# A nanobody against bacterial ferredoxin

The target is a bacterial ferredoxin, a small iron–sulfur protein that carries electrons, and the binder is a nanobody (VHH). All structures and binding effects described here are computed rather than measured.

Target sequence: MADKTKRLPDNVAGKYYVDEGCIGCNLCVNTAPTVFAMNADEKAYVKKQPEPGELQDVQAALESCPVSAIGDDGT

Starting nanobody: QLQLVESGGGLVQAGGSLRLSCTASGSAFMMGWFRQGPGKEREFVAVIHFDIGFIYYVDSVKGRFTISRDNAKNTLYLQMNSLKSEDTAVYYCAARVRGYHHAYEYWGKGTRVTVSS

Predicted starting complex, target first:
Amino acid sequence: MADKTKRLPDNVAGKYYVDEGCIGCNLCVNTAPTVFAMNADEKAYVKKQPEPGELQDVQAALESCPVSAIGDDGT
Amino acid sequence: QLQLVESGGGLVQAGGSLRLSCTASGSAFMMGWFRQGPGKEREFVAVIHFDIGFIYYVDSVKGRFTISRDNAKNTLYLQMNSLKSEDTAVYYCAARVRGYHHAYEYWGKGTRVTVSS
């Protein structure tokens, strides 16, 4: 379970976020490239909160994260 | 309810090899290995996502550890080569099933690996 108190600073504020547990595997960026990006430290972050049409890909990214570093309780 | 049973842990000298096994009682879309060393938090080691064929390793084990599955036996393996003292830990098999947003729902009891110098 992701921890919103440890969310990475690069995240755009909102429901979805990536926390400090991210291992840099790039899977979420490949799954939902309009929502996630990689920062200079090789960690993923939410570059944009998803529109309704993007939610299926975001949910797939959240479910597939190997370390469960993506949360949906950021608000 | 999914059950996971690990085996294959033991005492091995640095530079040696072990193969861990994890037999699952049912289907999961994703399985992985985690480990907890003395005085440390549990950390990610390796994962397979079965539907998309994604495999990933923590940097400290890349090139030394190989994750694989025998579909006929419903068994996940971790081949551990060139073992180092920092690999000493309890190794846990973990699985995710469809219908959850949360982390791994199912965990084995763990199998202890001790690497001596």

Residues are numbered sequentially along each chain, not by an antibody scheme.

The starting design sits across two stretches of the target, I23 to L27 and E63 to V67. On the first, binder residues from the CDR2 region make nonpolar contacts: I52 with L27, F54 with C25 and L27, and Y56 with I23 and C25. The binder's framework residue F44 spans both stretches, touching I23, P66 and V67, while its neighbour V47 rests on P66.

Binder residues M30 and H49 meet the target's helical S64, with H49 forming a hydrogen bond. From CDR3, R96 hydrogen-bonds to the backbone of target E63 and C65, Y104 lies against P66 and bonds to its backbone, and H102 touches M1. This design is the current lead at the outset, and each step modifies whichever design then holds that place.

## Step 1: V47K

With V47K introduced, the predicted affinity for the target falls sharply. Valine offers a small nonpolar surface to the ring of target P66, whereas the lysine variant cannot be placed reliably on the target. A long, charged side chain probably suits this hydrophobic contact poorly, and valine stays.

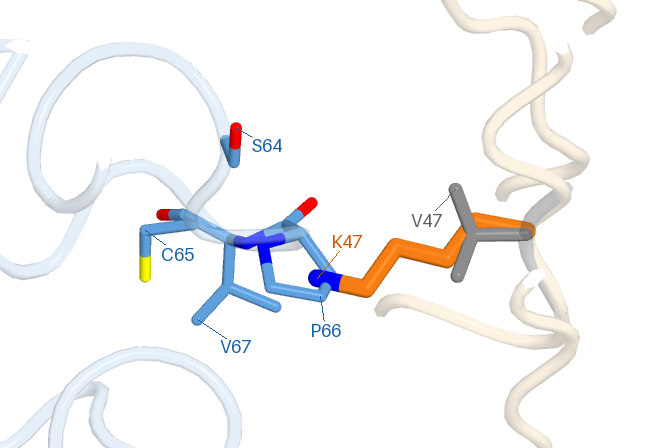
V47K laid onto the earlier design's pose, with the old side chain in gray, the new one in orange and target S64, C65, P66 and V67 in blue. Here and below, any dashes link polar atoms that lie close in one sampled model; some don't hold up in repeat predictions, and the text doesn't count them.

## Step 2: M30I

With M30I, computed binding comes out weaker than for the current lead. Isoleucine still touches target S64, and binder R96 gains a hydrogen bond to S68, but binder Y104 no longer lies against P66. The branched isoleucine may adapt to this site less readily than the flexible methionine, which is retained.

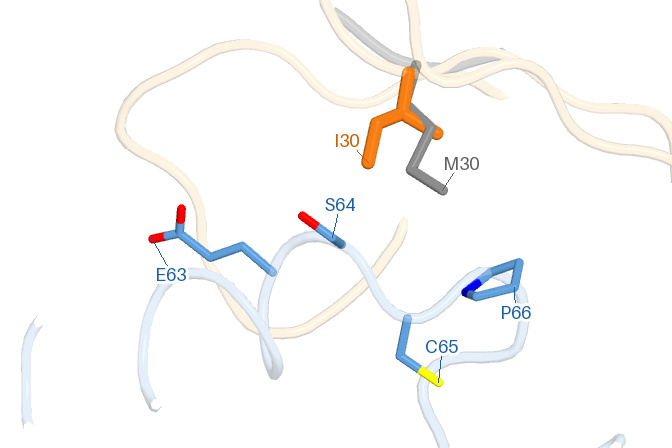
M30I beside target E63, S64, C65 and P66.

## Step 3: M30Y

After M30Y, the binder is expected to show a large loss in affinity. Methionine rests against target S64, but with tyrosine no dependable binding arrangement emerges. Taken with the isoleucine result, this suggests a site that accommodates a slender chain better than a branch or a ring, so M30 remains.

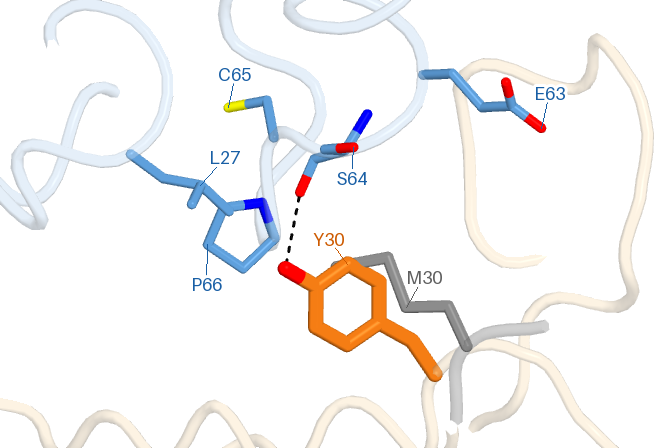
M30Y with target L27 and E63 to P66.

## Step 4: Y56W

Y56W is predicted to make a worse binder. Tyrosine covers I23 and C25 in a target loop, and the tryptophan variant's placement is too uncertain for its contacts to be read. The larger indole may fit this surface less well. The lead keeps tyrosine.

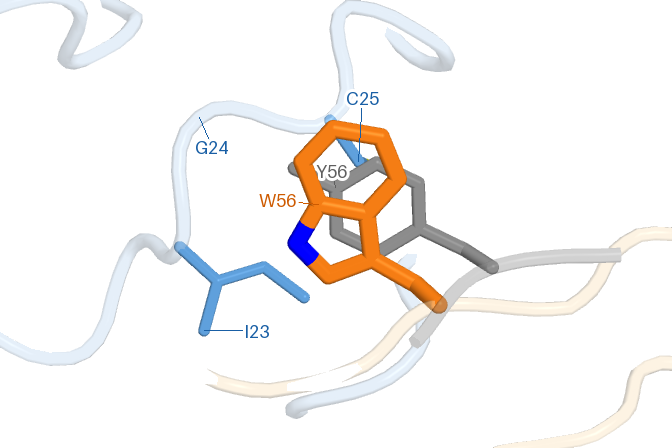
Y56W beside target I23, G24 and C25.

## Step 5: F29K

With F29K, the modelled binder holds the target less firmly. Phenylalanine in CDR1 only grazes target E63, while lysine forms a salt bridge with it, and binder R96 adds a hydrogen bond to S68. An ion pair need not repay the cost of removing water from its charges, and the ring may also help support the binder's own loop. The substitution is dropped.

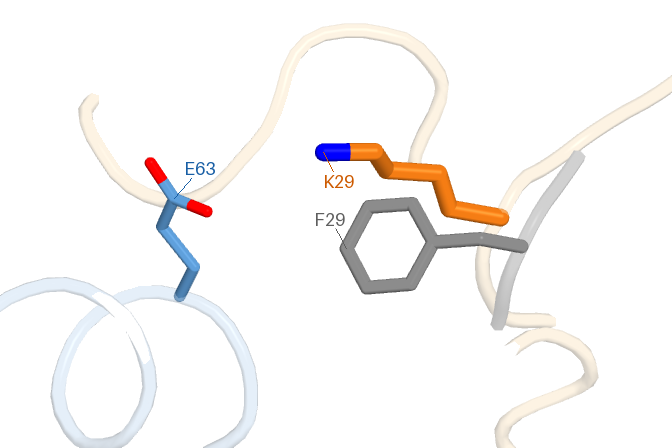
F29K beside target E63.

## Step 6: A103R

Grafting A103R onto the current lead improves its predicted grip on the target. Alanine brushes target M1 and S68, and arginine merely brushes M1, so the clearer changes lie elsewhere in CDR3. Binder R98 gains a salt bridge with target E63, R96 bonds to S68, and Y104 loses its packing against P66.

The benefit therefore seems indirect, perhaps a shift in the loop. Since the S68 bond also appears in less favored variants, the R98 salt bridge is the more plausible contributor. A103R is carried forward.

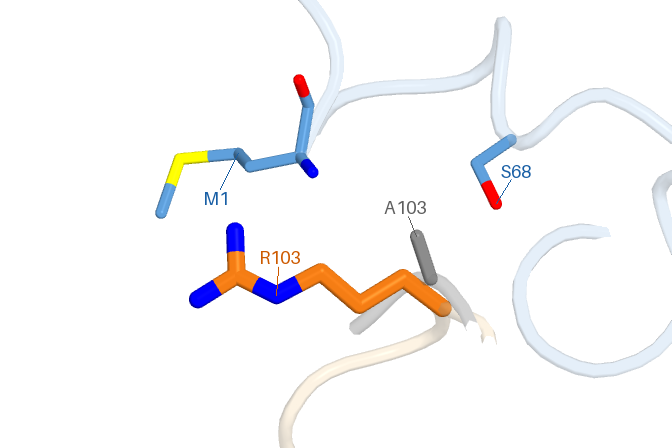
A103R with target M1 and S68.

## Step 7: Y100H

With Y100H introduced, predicted affinity holds about steady. Neither tyrosine nor histidine makes lasting contact with the target from this CDR3 position, which is consistent with the exchange of rings mattering little. The current lead keeps Y100.

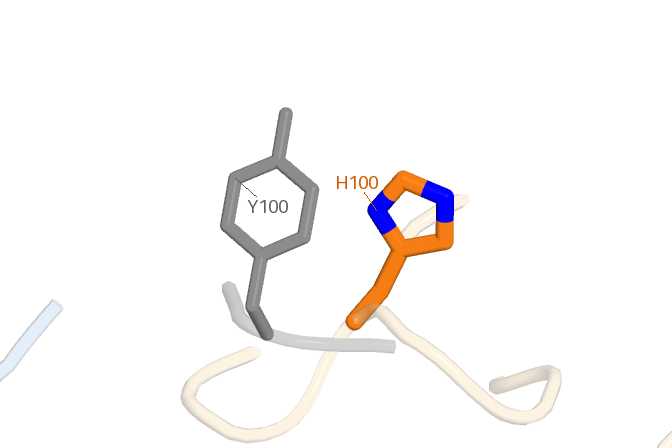
Y100H, with the old binder laid onto the new pose and no target residue close enough to draw.

## Step 8: R98Q

With R98Q, modelled binding comes out weaker than for the current lead. Arginine pairs with target E63, whereas neutral glutamine finds no stable partner. Binder F29, which rests on E63 in the current lead, also loses that contact. A new hydrogen bond from binder Y56 to the backbone of I23 apparently does not make up for these losses, and R98 stays.

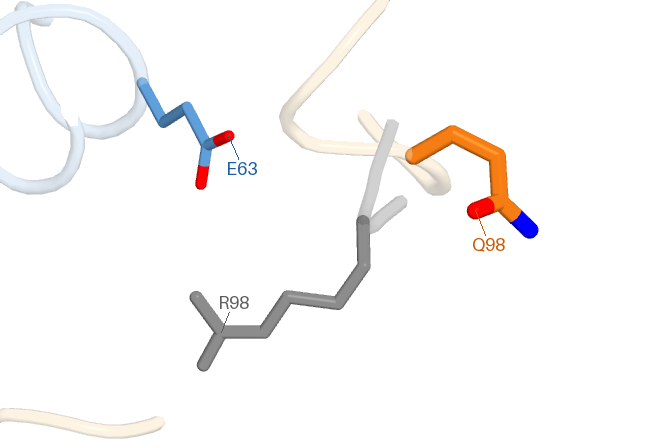
R98Q beside target E63.

## Step 9: F29Y

After F29Y, the binder shows a predicted loss in affinity. Phenylalanine's packing against target E63 gives way to a hydrogen bond from tyrosine to that residue's backbone. Binder M30 and I52 also pick up contacts with P66 and L27, respectively. These additions do not explain the loss, although both replacements tried at position 29 are more polar than phenylalanine, which is kept.

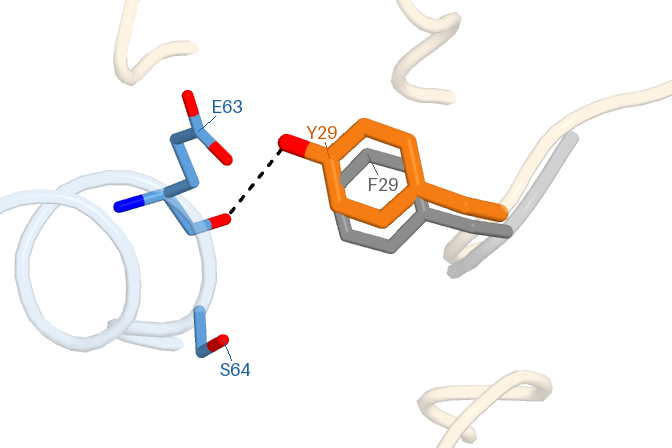
F29Y beside target E63 and S64.

## Step 10: Y104E

Y104E is predicted to make a better binder. In the current lead, tyrosine has no persistent contact with the target, and glutamate makes none either, so direct contacts cannot account for the gain. An acidic side chain might influence the shape of a CDR3 that carries R96, R98 and R103, but that is conjecture. Y104E joins A103R in the lead.

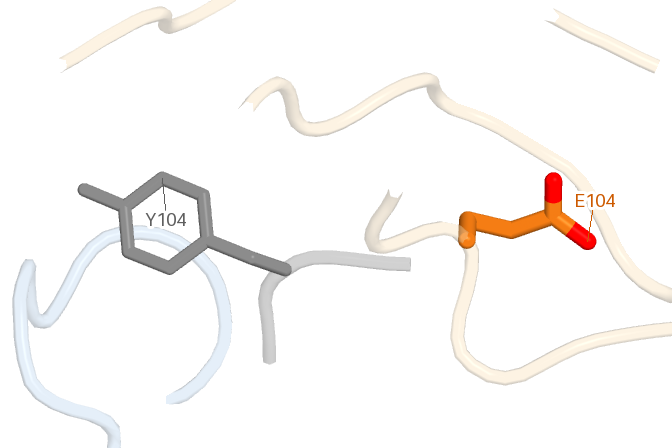
Y104E, with the old binder laid onto the new pose and no target residue near enough to show.

## Step 11: Y100H

With Y100H, now tried alongside E104, the modelled binder holds the target about as firmly as the current lead does. Once again, neither ring engages the target consistently. The substitution is not adopted at this step.

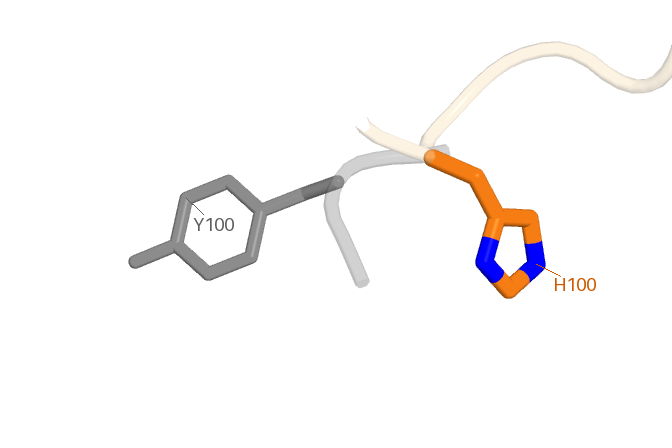
Y100H, with no target residue close enough to draw.

## Step 12: Y100H/R103A

Grafting Y100H/R103A onto the current lead improves its computed grip on the target. Position 100 has no regular target partner before or after. R103 has none in this lead either, and the restored alanine only skims target E63, so the contacts offer little explanation.

Because Y100H alone is neutral in the same background, the gain points to R103A, by itself or together with histidine. Arginine is thus favored at position 103 earlier and disfavored here, possibly because its neighbour has changed from tyrosine to glutamate. Both substitutions are carried forward.

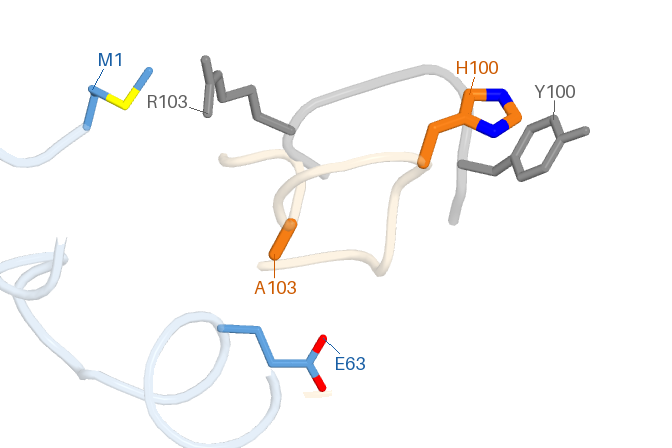
Y100H/R103A with target M1 and E63.

## Step 13: R98Y

With R98Y introduced, expected affinity stays roughly level. The salt bridge to target E63 is replaced by a glancing touch from tyrosine, and binder F29 loses its contact with E63 as A103 settles against it. Unlike the glutamine variant, this one may recover enough contact around E63 to offset the missing charge. The lead retains R98.

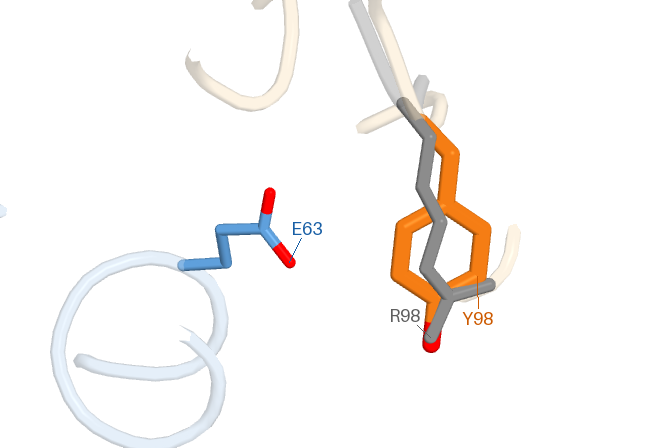
R98Y beside target E63.

## Step 14: R96I/R98Y

With R96I/R98Y, predicted binding comes out far weaker than for the current lead. In the lead, R96 hydrogen-bonds to target S68 and to the backbone of E63, C65 and P66, while R98 pairs with E63. The double variant has no trustworthy placement on the target.

Since R98Y alone is tolerated, the loss points to R96I, at least in combination with it. An isoleucine side chain cannot donate the hydrogen bonds that arginine's guanidinium group offers to backbone carbonyls. Neither substitution is kept.

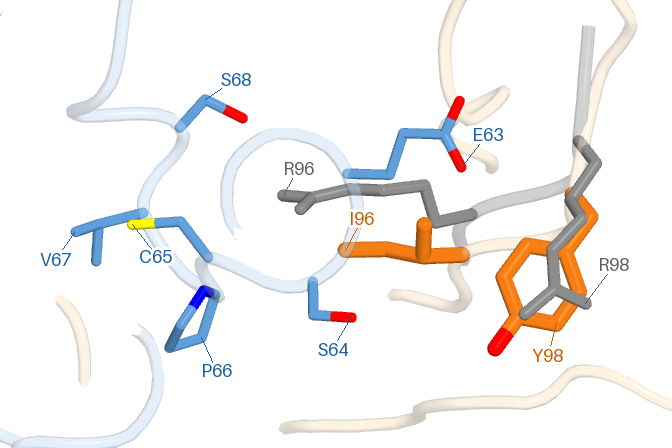
R96I/R98Y with the target segment from E63 to S68.

## Step 15: F54Y/Y56W

After F54Y/Y56W, the binder is expected to lose affinity. At position 54, tyrosine keeps the contact with target L27 but trades packing against C25 for a hydrogen bond to its backbone. At position 56, tryptophan touches C25 and gives up I23. Reduced nonpolar coverage may be the cause. Y56W is also unfavorable in an earlier background, but the separate effect of F54Y is unknown, and the pair is set aside.

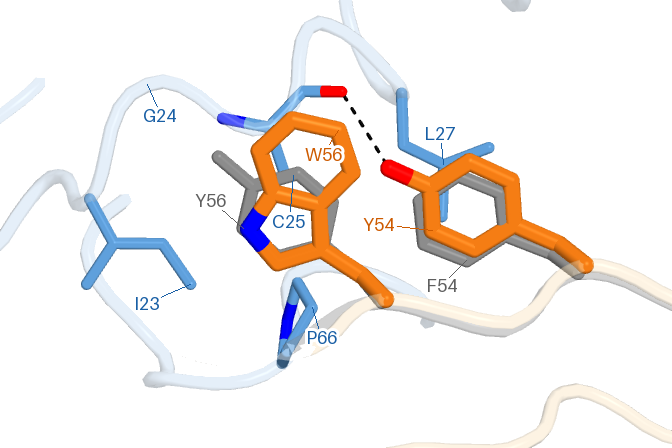
F54Y/Y56W with target I23, G24, C25, L27 and P66.

## Step 16: H102M

H102M is predicted to be a roughly neutral change. Histidine in the current lead hydrogen-bonds to D72, in a loop near the target's C-terminus, while methionine has no sustained contact. That bond seems to add little, as is common for polar contacts that compete with water. H102 stays.

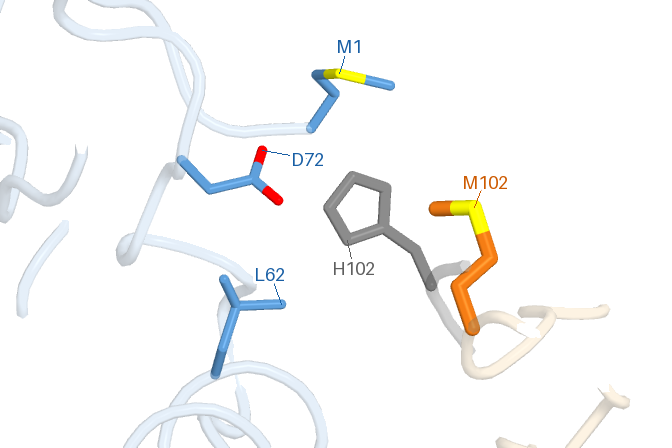
H102M with target M1, L62 and D72.

## Step 17: F54M/Y56A

With F54M/Y56A, the modelled binder holds the target much less firmly. Methionine preserves phenylalanine's contacts with target C25 and L27, but alanine scarcely reaches I23 and C25, which tyrosine covers. Binder F44 also loses contact with P66, although M30 gains it and I52 meets L27. Removal of the Y56 ring is a plausible cause, but neither substitution is tested alone. The lead is unchanged.

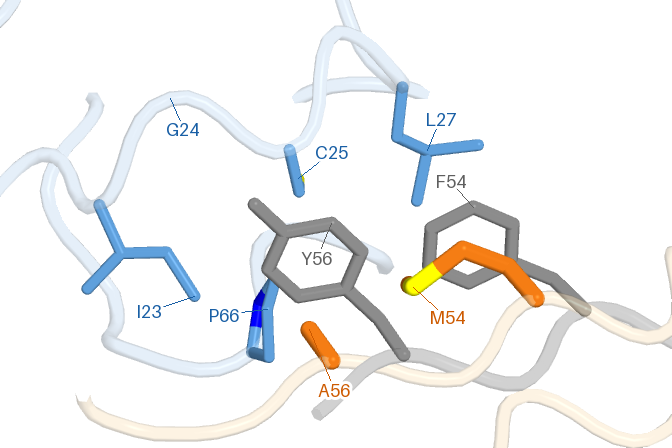
F54M/Y56A with target I23, G24, C25, L27 and P66.

## The resulting design

The best design overall is the lead from step 12, which is predicted to bind far better than the starting nanobody and has a confidently modelled interface. With position 103 back to alanine, it differs from the start only by Y100H/Y104E.

Final sequence: QLQLVESGGGLVQAGGSLRLSCTASGSAFMMGWFRQGPGKEREFVAVIHFDIGFIYYVDSVKGRFTISRDNAKNTLYLQMNSLKSEDTAVYYCAARVRGHHHAEEYWGKGTRVTVSS

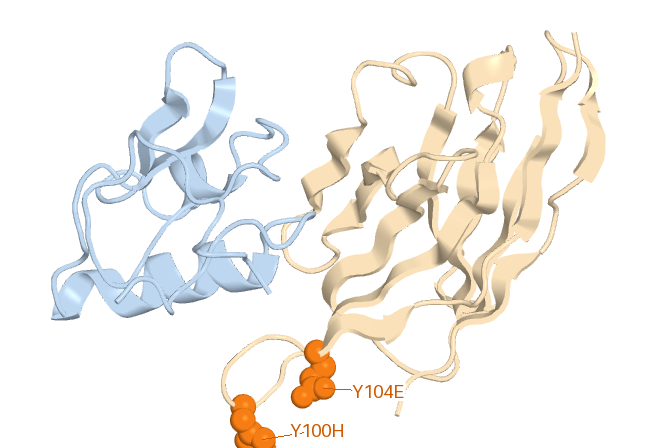
The whole final complex, with the target in pale blue, the binder in pale orange and the Y100H/Y104E side chains as orange spheres.

## What this target wants from a binder

The predictions favor a nonpolar face over target I23, C25, L27, P66 and V67, supplied by the binder's aromatic F44, F54 and Y56 and its small V47. Beside it, a flexible M30 and a hydrogen-bonding H49 meet target S64, and F29 rests on E63. The roles of F44 and H49 are inferred from contacts alone, since neither is varied.

The main polar anchor appears to be binder R96, which bonds to S68 and the nearby target backbone. Arginine at position 98 suits target E63, though tyrosine does about as well, and the bond from binder H102 to D72 seems dispensable. The predicted gains come from CDR3 positions with little direct contact, where the favored combination is H100, A103 and E104, and the preference at 103 depends on the surrounding sequence.

The predictions argue against lysine at binder position 47, isoleucine or tyrosine at 30, lysine or tyrosine at 29, glutamine at 98 and tryptophan at 56. They also disfavor giving up the arginines at 96 and 98 together, or the rings at 54 and 56 together. On this surface, they favor preserving the existing fit over adding a hydrogen bond or salt bridge at its expense.